# Interface changes in a minibinder against a yeast RPAP2 homolog

This site presented a mixed chemical problem: a binder had to cover exposed leucine, phenylalanine, methionine and valine side chains while accommodating the charged and polar groups beside them. The target was the RNA polymerase II subunit B1 CTD phosphatase RPAP2 homolog from Pichia kudriavzevii, and the binder was a helical miniprotein of 80 residues. All structures and binding outcomes here were computed predictions, and none was measured.

Target sequence: MTTVTVDDFKRLIHPLETHPLLTPKEANNLTYQIIELLMDKPCTSQLLQLLARYLTPQAYDALVEERIINHHCGYPLCPYSSSSIHDGEVNTVAKRLNMRAYYKTRYCSKRHYQCSEVFKRQLNSDALFMRVDLDREWFTEGSIENGIVLLEEEEGVVKSLNGLTID

Starting binder: MVEEIIKEFEKRAGQIPEEVLELLKQAGDYYRRRSKENPSEEVREQFIQILKNIIEDSLEGDEKLKELGLEAIEEVAKKQ

A model of the two together, with the target as the first chain:
Amino acid sequence: MTTVTVDDFKRLIHPLETHPLLTPKEANNLTYQIIELLMDKPCTSQLLQLLARYLTPQAYDALVEERIINHHCGYPLCPYSSSSIHDGEVNTVAKRLNMRAYYKTRYCSKRHYQCSEVFKRQLNSDALFMRVDLDREWFTEGSIENGIVLLEEEEGVVKSLNGLTID
Amino acid sequence: MVEEIIKEFEKRAGQIPEEVLELLKQAGDYYRRRSKENPSEEVREQFIQILKNIIEDSLEGDEKLKELGLEAIEEVAKKQ
Repeated sequence: MTTVTVDDFKRLIHPLETHPLLTPKEANNLTYQIIELLMDKPCTSQLLQLLARYLTPQAYDALVEERIINHHCGYPLCPYSSSSIHDGEVNTVAKRLNMRAYYKTRYCSKRHYQCSEVFKRQLNSDALFMRVDLDREWFTEGSIENGIVLLEEEEGVVKSLNGLTID
Repeated sequence: MVEEIIKEFEKRAGQIPEEVLELLKQAGDYYRRRSKENPSEEVREQFIQILKNIIEDSLEGDEKLKELGLEAIEEVAKKQ
């Protein structure tokens, strides 16, 4: 099981690289290809940040559901898989009665549930076929330049600052 | 603008398929937000291209209806 990288994704979208705007069918096909690429594999943080350009919250939910159906932690950075993760009939009831029961069948940990939700809430709700300038440059360094902050990266910065400020 | 385009399209074609109508309305909501943020010719042209993409893509198998939709877009766009 290999981790999917930005280069892997760029090979997938190579025919679309010069398209600053996708048609509805092209957008649906790309969304499906993203889900198929990541439903049973983890990806790098750089790729997840890039994918925010192409994902709506609904498409991300679909990706998470497909990962769960394939017995993977819902969070795309996570390599964890186990038969204990599955799309069961308990999802809605578990969420009402016990948040722990809800995320334990969908994520390897509360932590990855939180990481997933932080990523999801940064996503643009505009349909992919309405997104312009999809061919704009992507910077492989720094989520700030690309506008997406992952919870893991935010905590890393805090730890670095705390190490600097401790006398 | 999208309301005018829908009216012109209905005038030429009679009835717009529900799926197409829904996509056109979504694009109209998007354009109203974007034009308030950035009232520019660029945003207008991007919006017009989004509408053409909807017509060409959603009506791929119906070339007469596609032509009527594209004509409606062009007719309304010229009024600027």

In the starting model, binder helix 2 placed L23 against target F129 and Y30 against target D126 and M130, while its R33 formed a salt bridge with D126. On helix 3, I50 lay against target L21, F129 and M130, and I54 touched F129. Further along, binder D57 met target T23, P24 and K25, and binder E60 paired with K25.

Every change was made in the binder. Each mutant was built from and compared with the working design, the best one up to that point.

1. G28->L, I50->L and L59->P together were far inferior by the score. No reliable complex was predicted. Only I50 had made steady target contact, but proline at 59 could also have disrupted helix 3, so the cause could not be assigned.

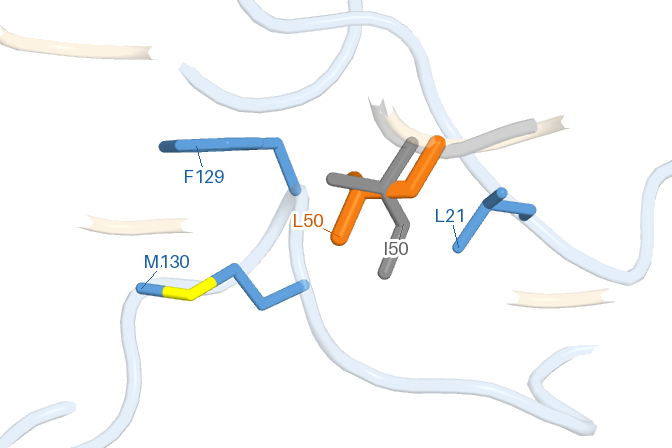
I50->L is shown with the old side chain in gray, the new one in orange, and target L21, F129 and M130 in blue. Throughout, dashed lines are the polar contacts of just the one model drawn; only those that persist from model to model count as bonds in the text.

2. I54->R made the binder far less likely to bind, by the model. Isoleucine had rested against target F129, and with arginine the binder could not be placed with confidence. A long, charged side chain probably suited this nonpolar spot poorly, since burying a charge strips it of water.

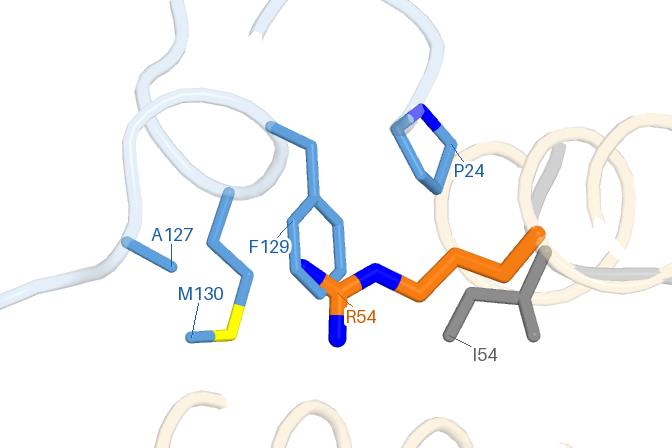
I54->R is overlaid on the working design's pose, with target P24, A127, F129 and M130.

3. With Y30->N, I50->W and D57->L, the mutant was far inferior by the score. The original residues had spanned the site, from target D126 across the hydrophobic patch to K25, and no dependable arrangement replaced their contacts. Tryptophan may have crowded the patch, and leucine lacked aspartate's polar group, but the effects could not be separated.

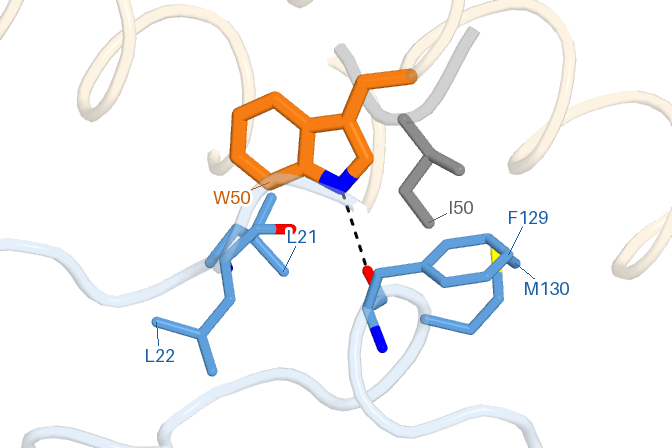
I50->W appears beside target L21, L22, F129 and M130.

4. N53->Y, I54->S and D57->L, all on helix 3, left the binder far less likely to bind, by the model. N53 had touched target T23, I54 had covered F129, and D57 had hydrogen-bonded with K25. The mutant's placement was uncertain. Putting a small polar group by the aromatic ring and greasier groups by the polar edge plausibly mismatched both regions.

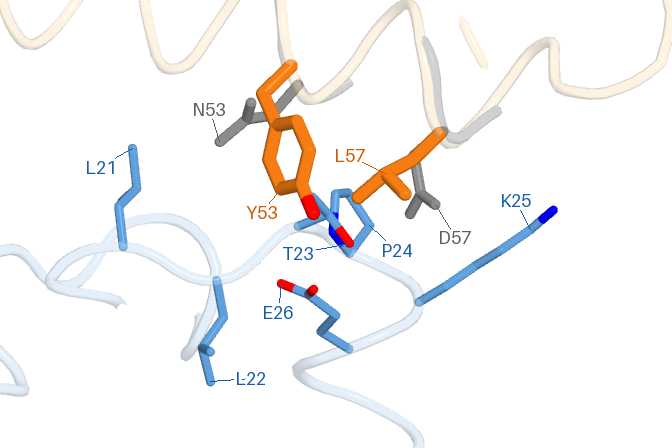
D57->L and N53->Y are overlaid on the working design's pose, with target L21, L22, T23, P24, K25 and E26.

5. The combination of E10->G, Y30->F and D57->E was inferior by the score. Phenylalanine still lay against target D126 and M130 but, lacking the hydroxyl, lost the hydrogen bond to the M130 backbone. E57 gained a hydrogen bond to target T23, while its own backbone no longer bonded to K25. Position 10 made no lasting contact, although glycine might have loosened helix 1.

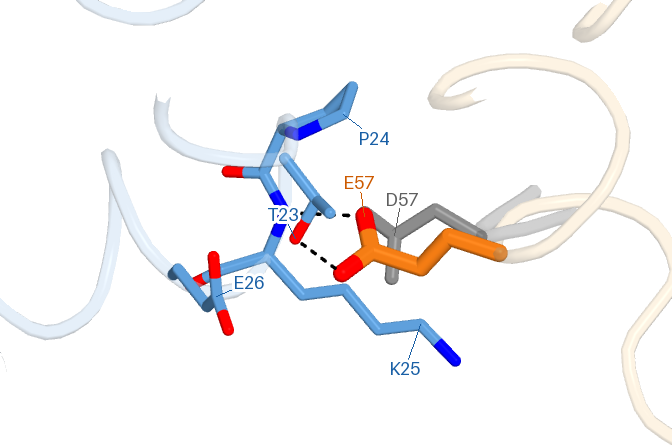
D57->E is drawn with target T23, P24, K25 and E26.

6. R32->E left the score essentially level. Neither residue at this helix 2 position engaged the target steadily, which probably explained why reversing the charge mattered little. The hydrogen bond from the binder's D57 backbone to target K25 disappeared without evident cost. The change was not kept.

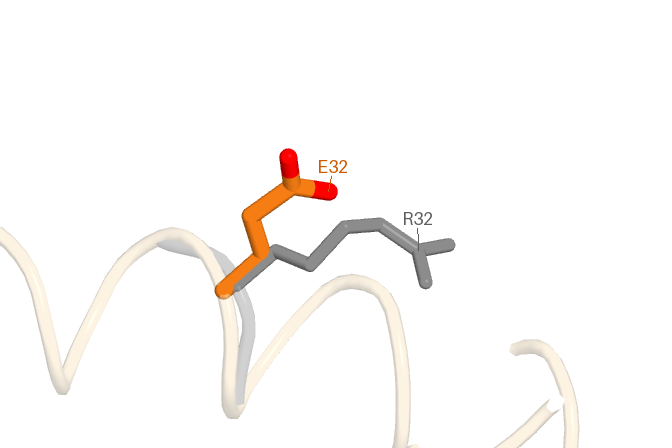
R32->E is shown with no target residue near enough to draw.

7. D57->E alone made binding less likely, by the model. Glutamate kept the hydrogen bond to the target K25 backbone and added one to T23, but lost contact with P24 and the bond from its own backbone to K25. Because the charge was unchanged, the extra methylene was the likely difficulty.

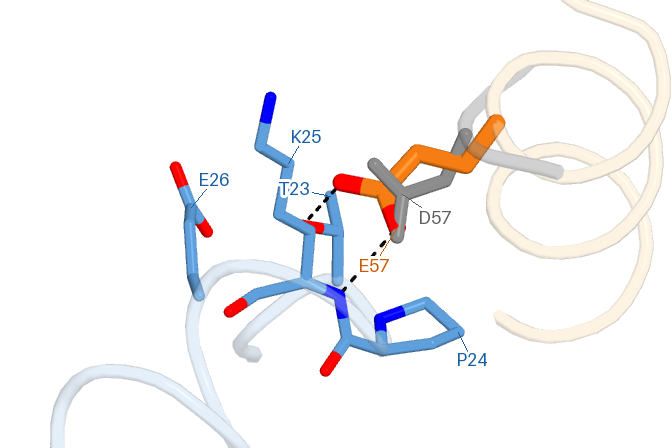
D57->E appears next to target T23, P24, K25 and E26.

8. Y30->N was far superior by the score, and this mutant became the working design. Asparagine gave up tyrosine's hydrogen bond to the target M130 backbone, stayed against M130, and formed a hydrogen bond to D126. Elsewhere, binder R34 came to rest on target V132, and binder D57 gained a hydrogen bond to target T23. A compact amide could complement the acidic D126, and removing the ring may have let the helices settle better. In mutant 3, the accompanying changes had apparently masked this benefit.

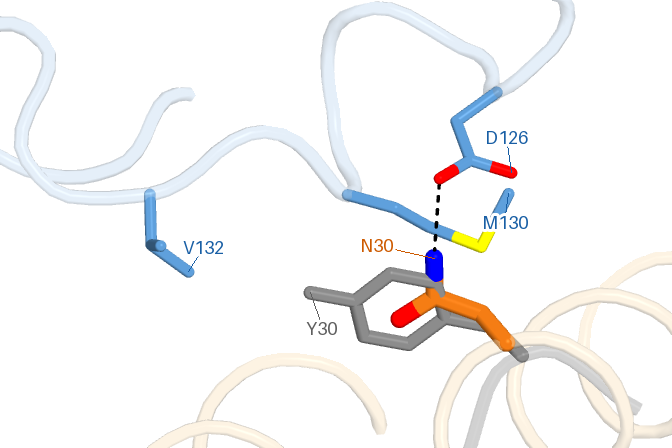
Y30->N is shown with target D126, M130 and V132.

9. With R44->K, the binder was about as likely to bind as the working design, by the model. The change preserved a positive charge at a helix 3 position that had no stable target contact before or after. It was not carried forward.

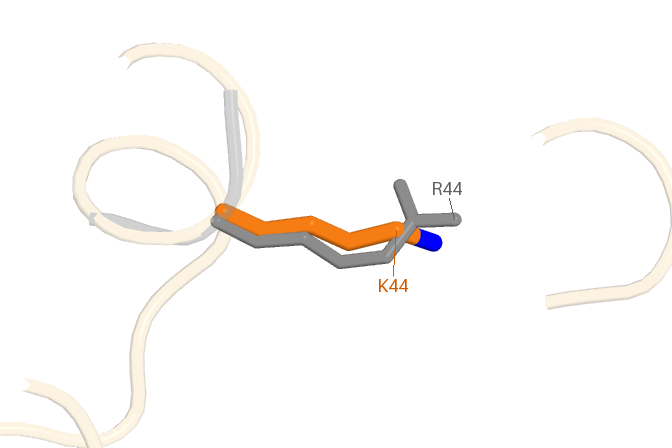
R44->K is shown without target residues, as none lay close enough.

10. I50->A proved far inferior by the score. Isoleucine had bridged target L21, F129 and M130, whereas alanine reached only M130. A new contact between binder A27 and target M130 did not compensate. This isolated change suggested that the patch needed substantial nonpolar bulk at position 50.

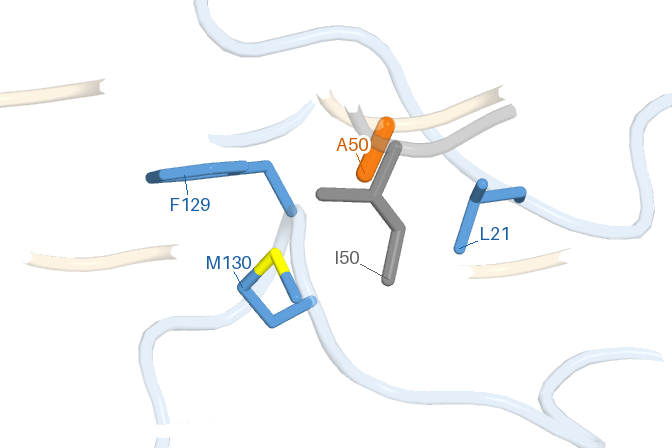
I50->A is drawn among target L21, F129 and M130.

11. By the model, D57->Q was less likely to bind. Glutamine retained the contacts with target T23, P24 and K25, including the hydrogen bonds, so these did not explain the result. Losing negative charge near K25 may have mattered, as may the extra length that glutamine shared with glutamate.

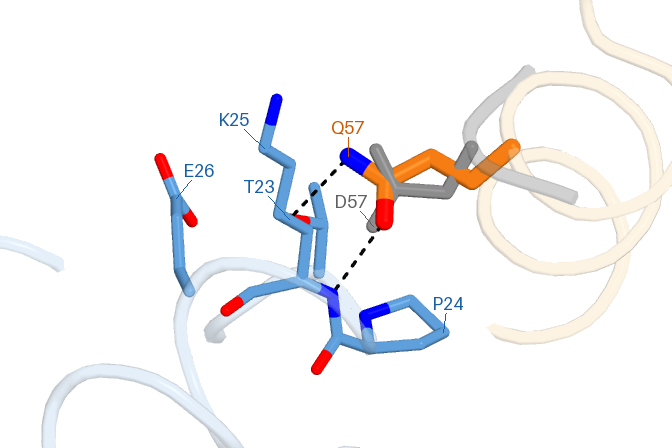
D57->Q appears beside target T23, P24, K25 and E26.

12. On helix 2, L23->A, Q26->L and R34->L gave a mutant far inferior by the score. L23 had leaned on target F129, Q26 had grazed M130, and R34 had rested on V132. No trustworthy complex emerged afterward. Reduced cover of F129 was one possible cause, but none of these changes was tested alone.

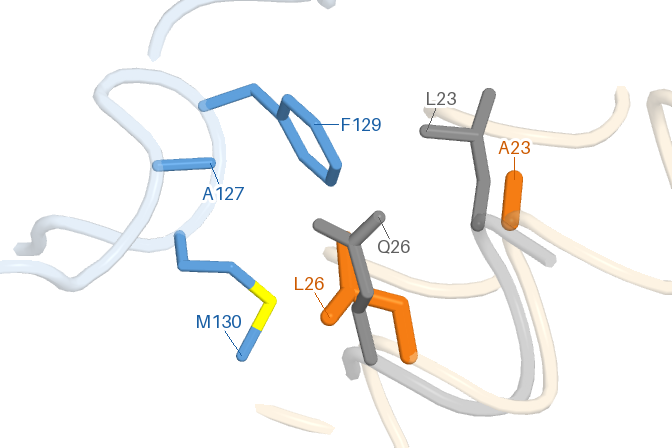
Q26->L and L23->A are shown with target A127, F129 and M130.

13. N30->F, Q49->K and D57->E made binding far less likely, by the model. Phenylalanine touched target D126 and M130 but could not supply asparagine's hydrogen bond. K49 still met target L21, and E57 kept aspartate's contacts. Binder R34 lost target V132, and binder E60 lost its salt bridge to target K25. Earlier mutants cast suspicion on both the ring at 30 and the longer acid at 57.

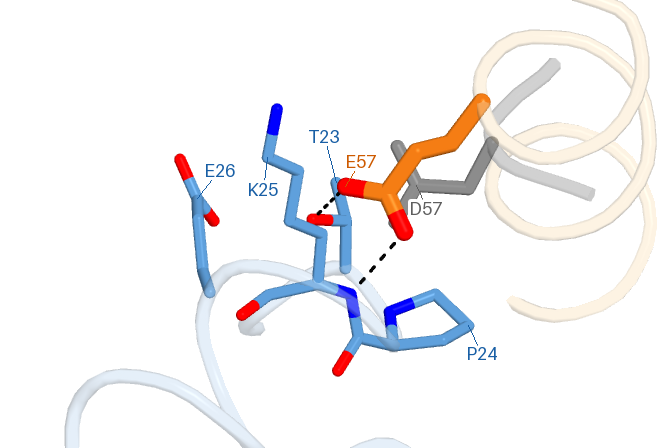
D57->E is shown alongside target T23, P24, K25 and E26.

14. F9->Y, N30->Y and S35->A were together far inferior by the score. Tyrosine at 30 recovered its bond to the target M130 backbone, but the hydrogen bond to D126 vanished, as did binder R34's contact with target V132. Positions 9 and 35 made no persistent target contact. Since this reversed mutant 8, position 30 was probably the main cause.

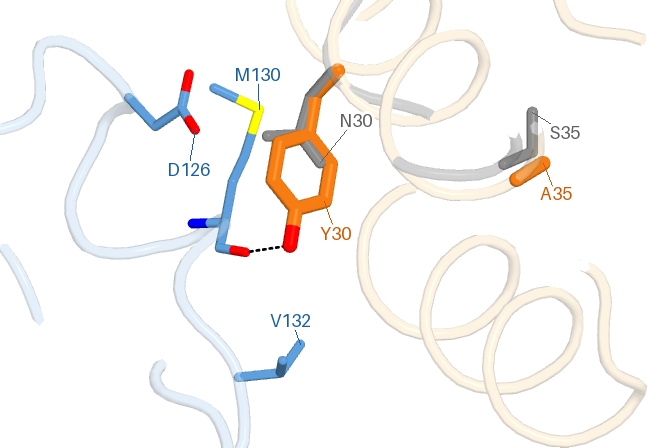
N30->Y and S35->A are drawn with target D126, M130 and V132.

15. Q26->V was inferior by the score. Glutamine had only brushed target M130, and valine made similarly faint contact with F129. Binder A27 gained contact with target M130, while binder R34 traded target V132 for a hydrogen bond to the M130 backbone. The short, branched valine may have shifted helix 2 without adding useful packing.

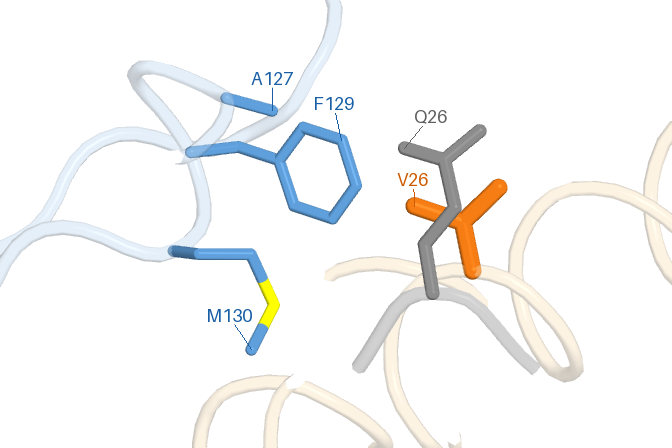
Q26->V appears with target A127, F129 and M130.

16. The mutant carrying Q46->M, I50->L and I54->Y was far less likely to bind, by the model. Q46 had touched target V132, and the isoleucines had covered the hydrophobic patch. The new sequence yielded no convincing placement. All the replacements offered nonpolar surface, suggesting that shape also mattered, although no single change could be blamed.

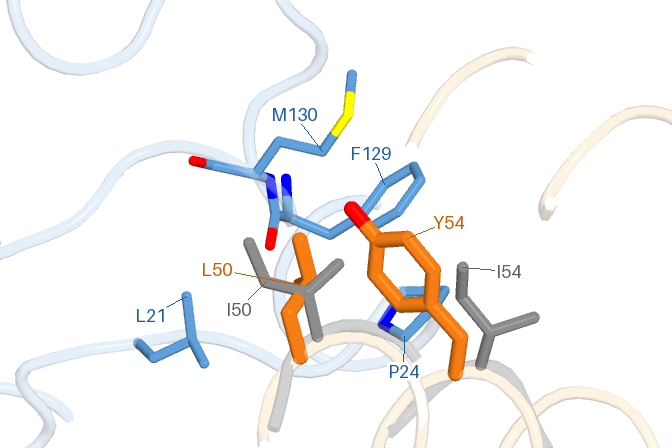
I50->L and I54->Y are overlaid on the working design's pose, with target L21, P24, F129 and M130.

17. L24->M, Q26->M and L59->F were superior by the score, and all were kept. Where glutamine had scarcely reached target M130, binder M26 lay against both F129 and M130. Its flexible, nonpolar chain plausibly extended coverage of the patch in a way valine could not. Positions 24 and 59 remained without steady target contact, but an effect through the binder's fold could not be excluded.

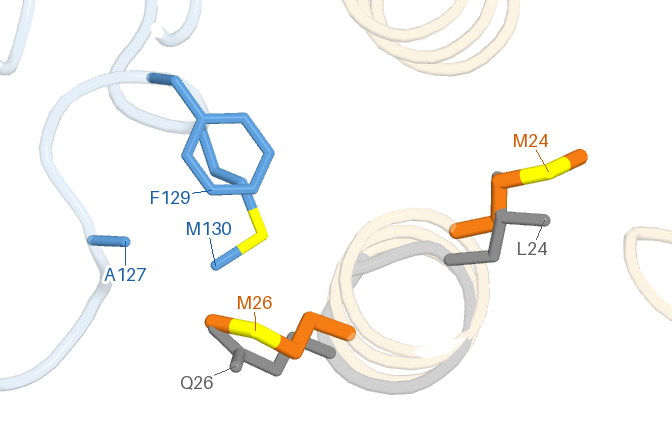
Q26->M and L24->M are shown with target A127, F129 and M130.

Mutant 17 was the best design overall, carrying L24->M, Q26->M, Y30->N and L59->F. It was far superior to the start by the score, and its interface was predicted with confidence.

Final binder: MVEEIIKEFEKRAGQIPEEVLELMKMAGDNYRRRSKENPSEEVREQFIQILKNIIEDSFEGDEKLKELGLEAIEEVAKKQ

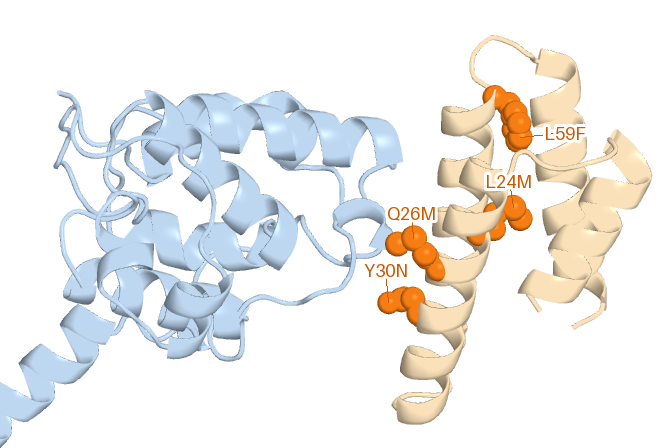
The whole final complex is shown with the target in pale blue, the binder in pale orange, and side chains that differ from the start as orange spheres.

The predictions favored a closely fitted nonpolar center over target L21, F129 and M130, supplied by binder I50, I54, L23 and M26. Alanine at 50 and arginine at 54 were each strongly disfavored. At 26, valine was inferior, while the longer methionine belonged to a superior combination.

Around that center, the predictions favored short polar side chains: asparagine rather than an aromatic ring at 30, facing target D126, and aspartate rather than glutamate or glutamine at 57, facing target T23 to K25. Binder R33 and E60 supplied salt bridges to target D126 and K25, and binder R34 and Q46 covered target V132, though none was changed alone. Binder E42 remained near the like-charged target D133, an untested possible repulsion. Overall, the model favored keeping the isoleucines on the hydrophobic patch and avoiding extra bulk at positions 30 and 57.